Side-chain changes in a minibinder against a Bacillales amidase

This site on N-acetylmuramoyl-L-alanine amidase, a cell wall enzyme from Bacillales, poses a mixed chemical problem. Tyrosine rings and aliphatic side chains offer surface to bury, but they lie among charged residues and backbone groups that need polar partners once water is displaced. A 73-residue helical minibinder has to accommodate both. All structures here are predicted, and every outcome comes from comparing modelled interfaces rather than from measurement.

Target sequence: MGARVRYTSSDVDLLARLMRGEAQAEGEKGMLTVGAVVINRAVVRCSDFKNVNNINDVIYHYMNGDAMFDAILEPDFYQKSRERERRLAEQTIKGWREWPSKYSLWYFNPWGPTSQACPAMWYGQPLAGTWKNHCFYQPTSAECAEIYR

Starting binder sequence: GEFERAARARYRRIVRVYERNKRFLEQKVADNGNASREDQADMATLFRDAKGVFLLHMFHFRRDVAEELARRQ

Modelled complex:
């Protein structure tokens, strides 16, 4: 199989649209790093992600009444995915998770008025690295040792 | 109070997001004229996704409101 999660062509389209909406300004690697985070969440069964076990449920995940991905609220998400975007989505499904996304479960875009550097911690989770406007965070062992296996 | 004002603002935002995305999709249909059968199926999927997000958003909103009202009772 080669895939980290079970998926359909509908899942590929959905993930491609999410990656586009979240990261097209960060280029193809930016979209890949976002896709890797989605897949990482789908495969782990730790704290916040124990009940989101497939691409659909990760993408539509709500916590505290808020969508986890702003992209699903924007018009761009409601356009058909392009072939290039679907190829990138399939790459993440099939195992692409290069630095800084390899072990990352969160990312943050600090494009607010004070966003000059990625904070060292995000709700207690350490910075894994950056790509363009995104700061990526990987869990402590206490939060999710599972992602490191 | 503060909860009621916040709840009204949250409700309005949920509706506004859905209406914006629905109008966006309706405009795409109007701009494209007679779409192929494949294009019609793609558009139907996108309309379903937009409505699905609205219903999901409303589910969480109603649940949060119900939980807060139960706490006050």
């Amino acid at each position: 199989m080669g895939a980290r999660v079970r998926y359909t062509s509908s899942d590929v389209d959905l993930l491609a649209r999410l990656m586009r909406g979240e990261a097209q300004a960060e280029g193809e690697k930016g979209m890949l790093t976002v896709g890797a985070v989605v897949i990482n969440r789908a495969v782990v069964r730790c704290s916040d992600f124990k009940n989101v076990n497939n691409i659909n449920d990760v993408i539509y995940h709500y916590m505290n009444g808020d969508a986890m991905f702003d992209a699903i609220l924007e018009p761009d998400f409601y356009q058909k995915s392009r072939e290039r975007e679907r190829r990138l989505a399939e790459q993440t499904i099939k195992g692409w998770r290069e630095w800084p996304s390899k072990y990352s479960l969160w990312y943050f875009n600090p494009w607010g008025p004070t966003s000059q550097a990625c904070p060292a911690m995000w709700y207690g989770q350490p910075l894994a690295g950056t790509w363009k406007n995104h700061c990526f965070y990987q869990p402590t062992s206490a939060e999710c040792a599972e992602i490191y296996r | 109070g503060e909860f009621e004002r916040a709840a009204r603002a949250r409700y309005r935002r949920i509706v506004r997001v859905y209406e914006r995305n629905k109008r966006f999709l309706e405009q795409k249909v109007a701009d494209n004229g007679n779409a192929s059968r494949e294009d019609q199926a793609d558009m139907a999927t996108l309309f379903r996704d937009a409505k699905g997000v609205f219903l999901l958003h409303m589910f969480h909103f109603r649940r949060d409101v119900a939980e807060e009202l139960a706490r006050r009772q």

At the start, binder helix 1 runs along target L73, E74, P75, Y78 and Q79 and also reaches G65. Helix 2 stretches from target K80 and R17, past Y78 and I72, to Y60 and Y62. Each design is built on the running best and compared with it.

The first design, F59→V, is predicted to bind far worse. Binder F59 sits in helix 2 with no steady target contact, yet the valine version cannot be placed confidently on the target. The contacts do not explain this, though the ring may support the binder's own fold.

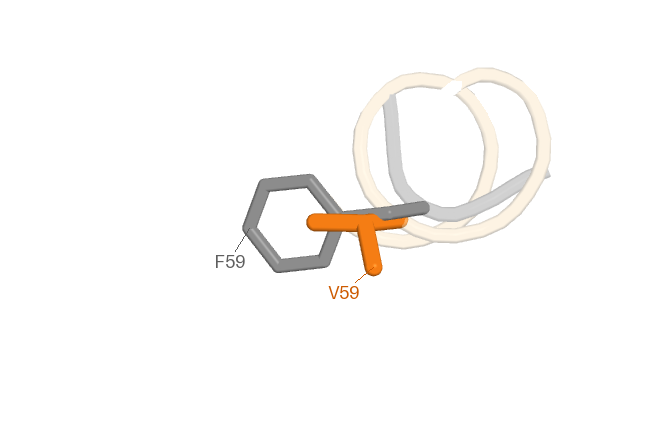
Binder F59→V, with the old side chain gray and the new one orange; target residues, blue in the close-ups, are too distant to appear here. Each close-up shows one of several predicted models, with close polar atoms joined by dashes; the text counts only contacts that most of the models share.

With H60→F, computed binding goes down sharply. Binder H60, in helix 2, rests against Y62 in a target loop. Phenylalanine keeps a flat ring but gives no reliable complex, so the smaller size or polar nitrogens of histidine may matter.

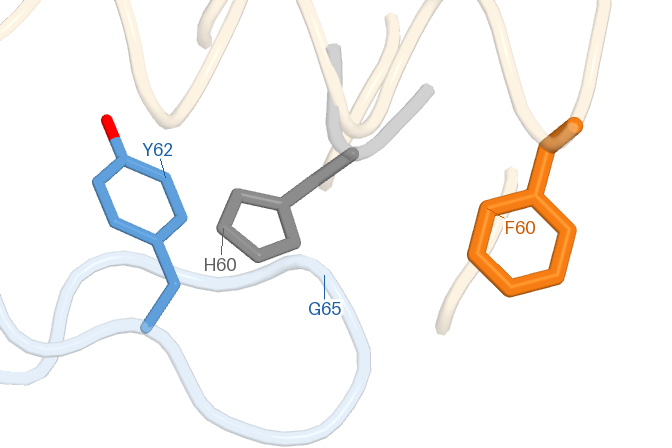
H60→F overlaid on the earlier pose, beside target Y62 and G65.

N21→Y makes a much poorer predicted binder. From helix 1, the asparagine hydrogen bonds to the backbone of target L73 and lies against Y78. The variant has no dependable pose, probably because a long aromatic side chain cannot fit where a short amide reaches the main chain.

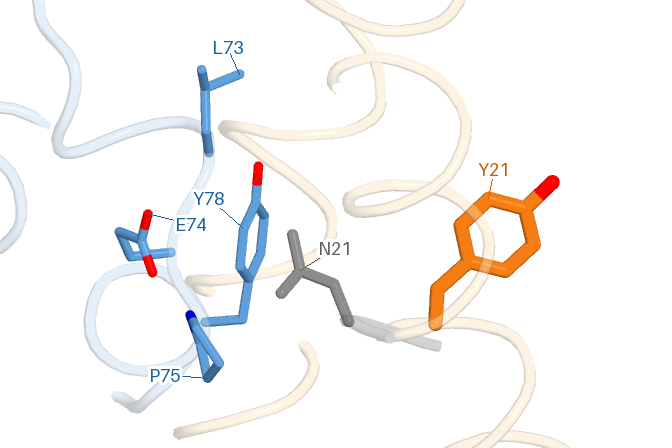
N21→Y overlaid on the earlier pose, with target L73, E74, P75 and Y78.

L46→H is predicted to weaken binding greatly. This helix 2 leucine lies against target Y78 and Q79, and with histidine the binder's placement becomes uncertain. A polar ring is plausibly a poor substitute for an aliphatic surface against the tyrosine.

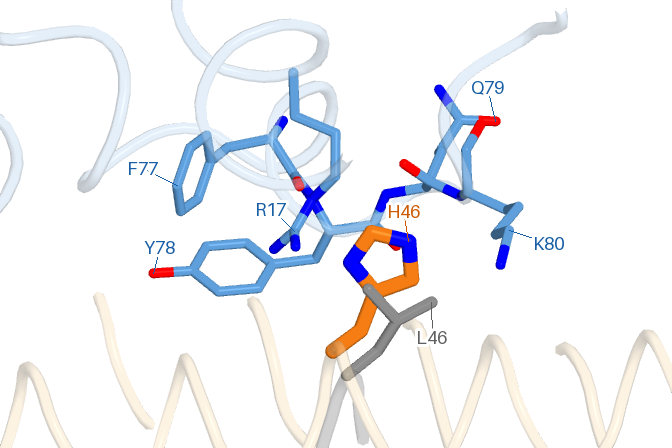
L46→H on the earlier pose, among target R17, F77, Y78, Q79 and K80.

For K28→E + V53→I, computed binding drops steeply. Binder K28 in helix 1 hydrogen bonds to target Q79, while V53 in helix 2 nestles against target Y60 and I72. One change reverses a charge and the other adds bulk. Either could account for the lack of a convincing complex.

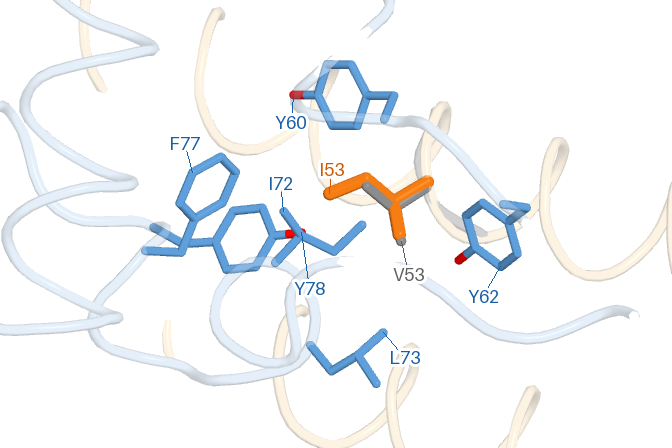
V53→I on the earlier pose, with target Y60, Y62, I72, L73, F77 and Y78.

M43→Y is predicted to boost binding greatly and becomes the running best. Neither side chain at this helix 2 position holds a steady target contact. Elsewhere, binder D39 gains a salt bridge to target K80, and binder H57 loses its hydrogen bond to target Y62. The benefit may be indirect, with tyrosine helping to seat this part of the helix near the lysine.

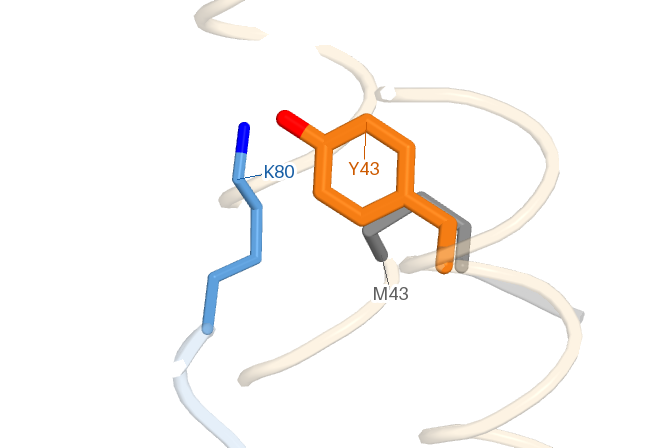
M43→Y near target K80.

On that new background, D42→W + H60→A is predicted to bind much worse. In helix 2, D42 touches target K80 and H60 touches target Y62, but the variant has no trustworthy pose. The indole may crowd the lysine, or alanine may leave the tyrosine uncovered; the pair does not separate these possibilities.

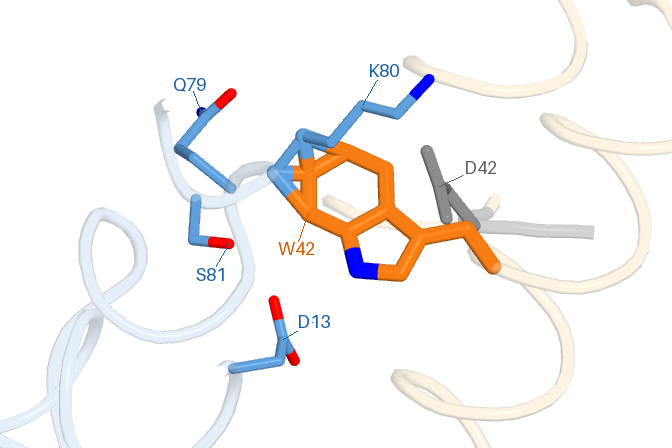
D42→W with target D13, Q79, K80 and S81.

Computed binding falls a long way with L25→G. The helix 1 leucine helps cover target Y78, and without it the complex is poorly defined. Glycine removes the hydrophobic side chain and also tends to loosen a helix, and both effects could contribute.

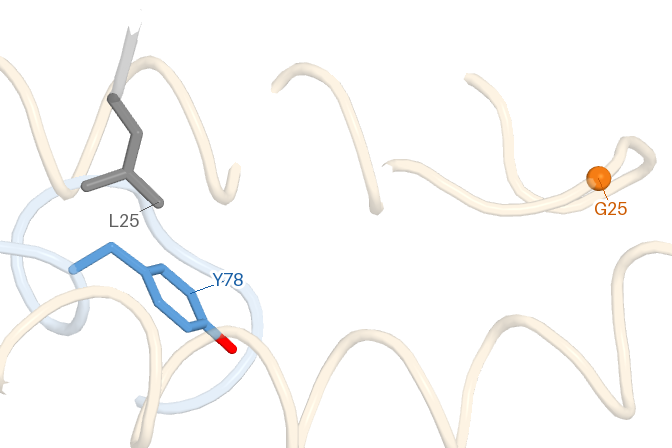
L25→G overlaid on the earlier pose, next to target Y78.

L56→V is a far poorer predicted binder than the running best. Binder L56 reaches from helix 2 to target Y60 and Y62. Valine, which leaves the docking unresolved, is still hydrophobic, but it may be too short to span the rings, and its branching suits a helix less well.

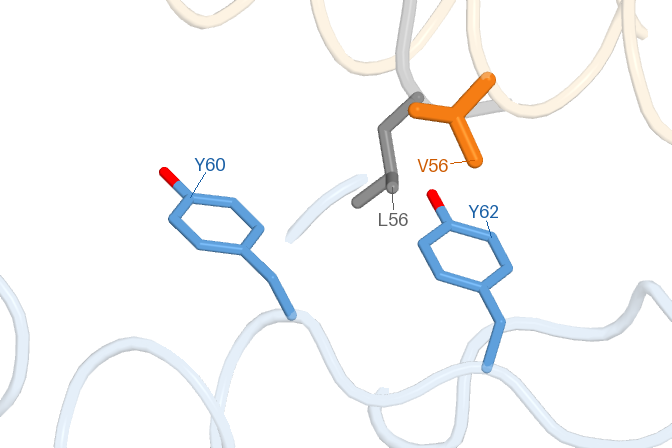
L56→V beside target Y60 and Y62.

D42→P is predicted to diminish binding severely. The aspartate lies against target K80, whereas the proline version finds no settled position. Proline lacks the backbone NH used in helical hydrogen bonding, so distortion of helix 2 is a likely cause.

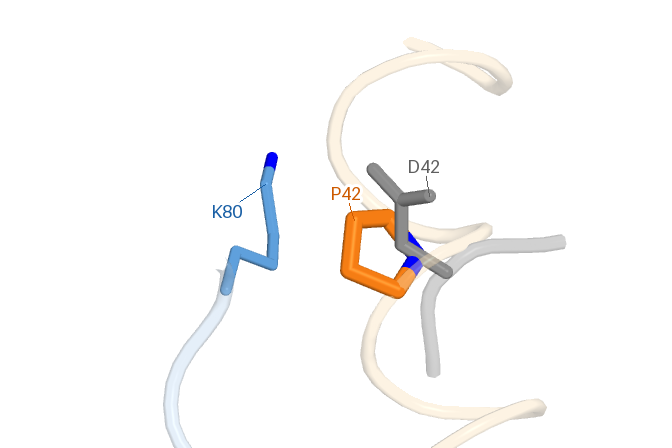
D42→P on the earlier pose, near target K80.

H60→Y sends computed binding far down. Histidine's contact with target Y62 again gives way to an uncertain complex. Since phenylalanine fares similarly, a six-membered ring seems ill suited to this binder position, with or without a hydroxyl.

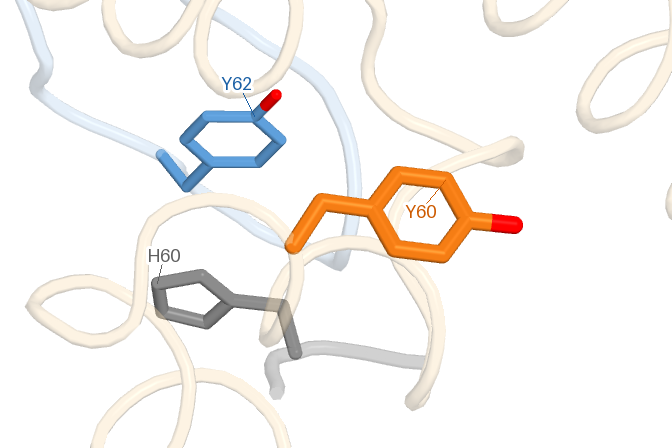
Binder H60→Y overlaid on the earlier pose, beside target Y62.

The L46→W design is predicted to bind far worse. In the running best, this leucine fits among target R17, Y78 and Q79. Tryptophan yields no reliable arrangement, which together with the histidine result suggests a space shaped for a medium aliphatic side chain rather than a rigid ring.

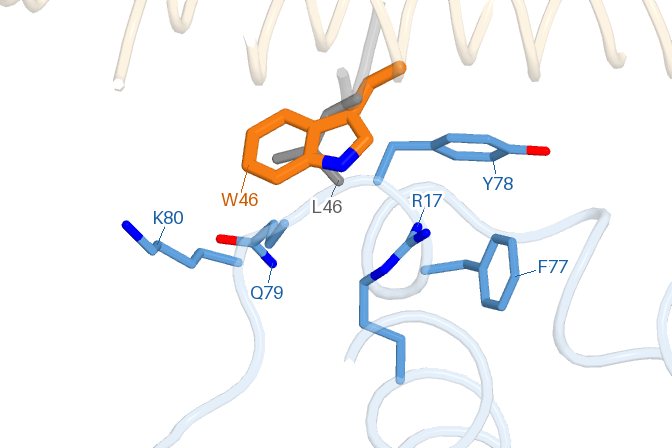
L46→W among target R17, F77, Y78, Q79 and K80.

K28→Q + D42→A is predicted to strengthen binding, and both changes are carried forward. Where lysine hydrogen bonds to target Q79, binder Q28 lies against that residue and bonds to the backbone of target Y78. Binder A42 keeps the contact with target K80, so that contact needs no carboxylate. Binder Y43 now also meets K80, while binder D49 loses touch with Y78. Alanine may make room around the lysine, but neither change can be credited separately.

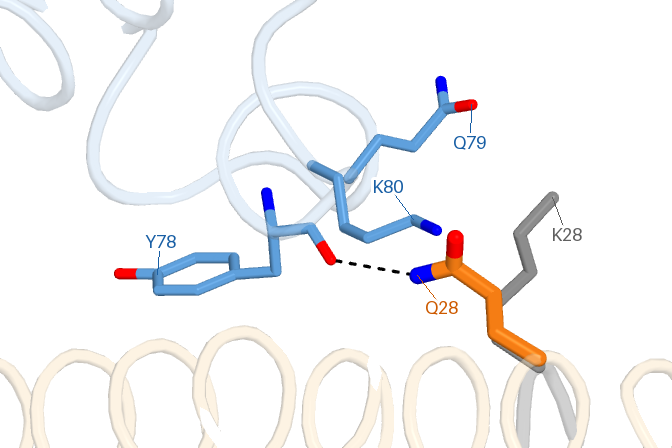
K28→Q with target Y78, Q79 and K80.

With R20→M, computed binding goes down. The helix 1 arginine hydrogen bonds to the backbone of target L73, forms a salt bridge with E74 and leans on P75. Methionine retains only the P75 contact, and binder L25 also slips off target Y78. It appears to mimic arginine's aliphatic stem while offering nothing in place of the charged tip.

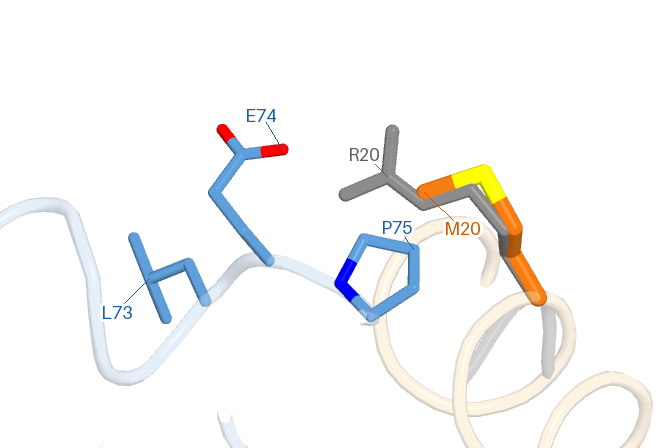
R20→M beside target L73, E74 and P75.

N21→H is predicted to weaken binding drastically. Histidine can donate a hydrogen bond, as asparagine can to the target L73 backbone, yet no credible complex emerges. As with tyrosine, the likely difficulty is fitting a ring between that backbone and target Y78.

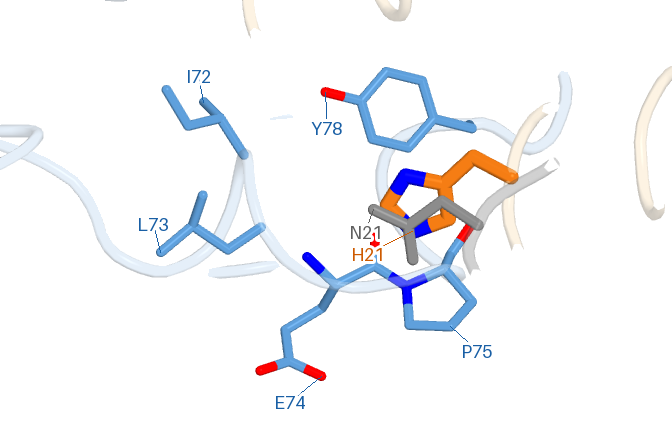
N21→H with target I72, L73, E74, P75 and Y78.

D49→T gives a much poorer predicted binder. The aspartate, in helix 2, forms a salt bridge with target R17. Neutral threonine cannot supply that charge pairing, which may be why the binder's position becomes doubtful.

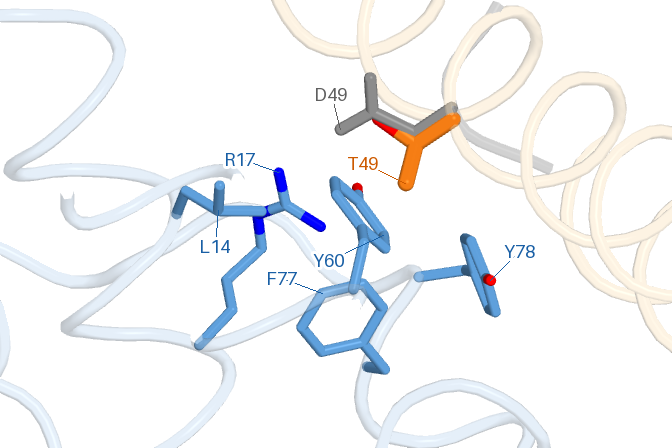
D49→T on the earlier pose, with target L14, R17, Y60, F77 and Y78.

L25→H is predicted to diminish binding greatly. Histidine does not maintain leucine's contact with target Y78, and binder H57 loses its contact with target L73. Binder Q28 gains a hydrogen bond to target Q79 and binder D49 touches Y78 again, but these do not compensate. Taken with glycine, this points to a need for hydrophobic cover on Y78.

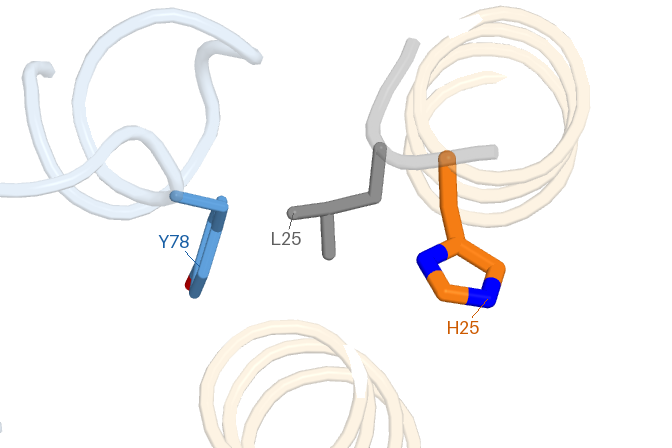
L25→H next to target Y78.

Computed binding goes up with H57→N, which joins the running best. The helix 2 histidine lies against target Y62 and L73. Asparagine gives up L73 but stays against Y62 and hydrogen bonds to it, while binder H60 gains a contact with target G65. The compact amide may let this stretch of helix fit the target loop more closely.

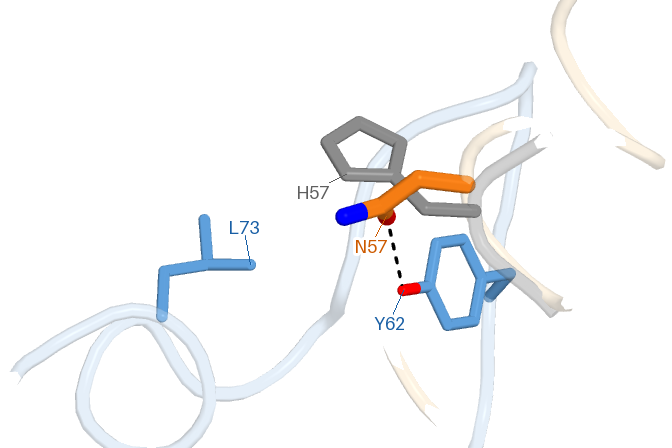
H57→N with target Y62 and L73.

The best design overall carries K28→Q + D42→A + M43→Y + H57→N. Its modelled interface is confident, and it is predicted to bind far better than the start. The earlier contacts of binder Q28 are not steady in this complex, so its contribution remains unclear.

Final binder sequence: GEFERAARARYRRIVRVYERNKRFLEQQVADNGNASREDQAAYATLFRDAKGVFLLNMFHFRRDVAEELARRQ

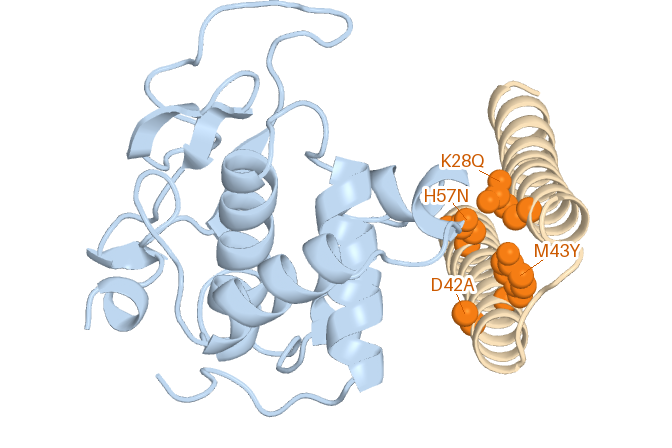
The whole final complex, with the target pale blue, the binder pale orange and side chains that differ from the start as orange spheres.

Against this target, the predictions favor closely fitted aliphatic side chains on the tyrosines: binder L25 and L46 at target Y78, and binder L56 across target Y60 and Y62. Binder V17, F24, A50 and V53 add packing, though none is varied alone. Around them, the preferred polar partners are binder N21 at the target L73 backbone, R20 at that backbone and target E74, D49 opposite target R17, and N57 and H60 at target Y62. Near target K80, the favored arrangement combines binder D39 and Y43 with A42, the alanine being tested only alongside Q28.

The predictions argue against rings at binder positions 21 and 46, larger aromatics at 60, glycine or histidine at 25, a shorter side chain at 56, proline at 42, and loss of the charges at 20 and 49. They also favor keeping F59, which, like the gain from Y43, suggests that a residue can matter without steadily touching the target.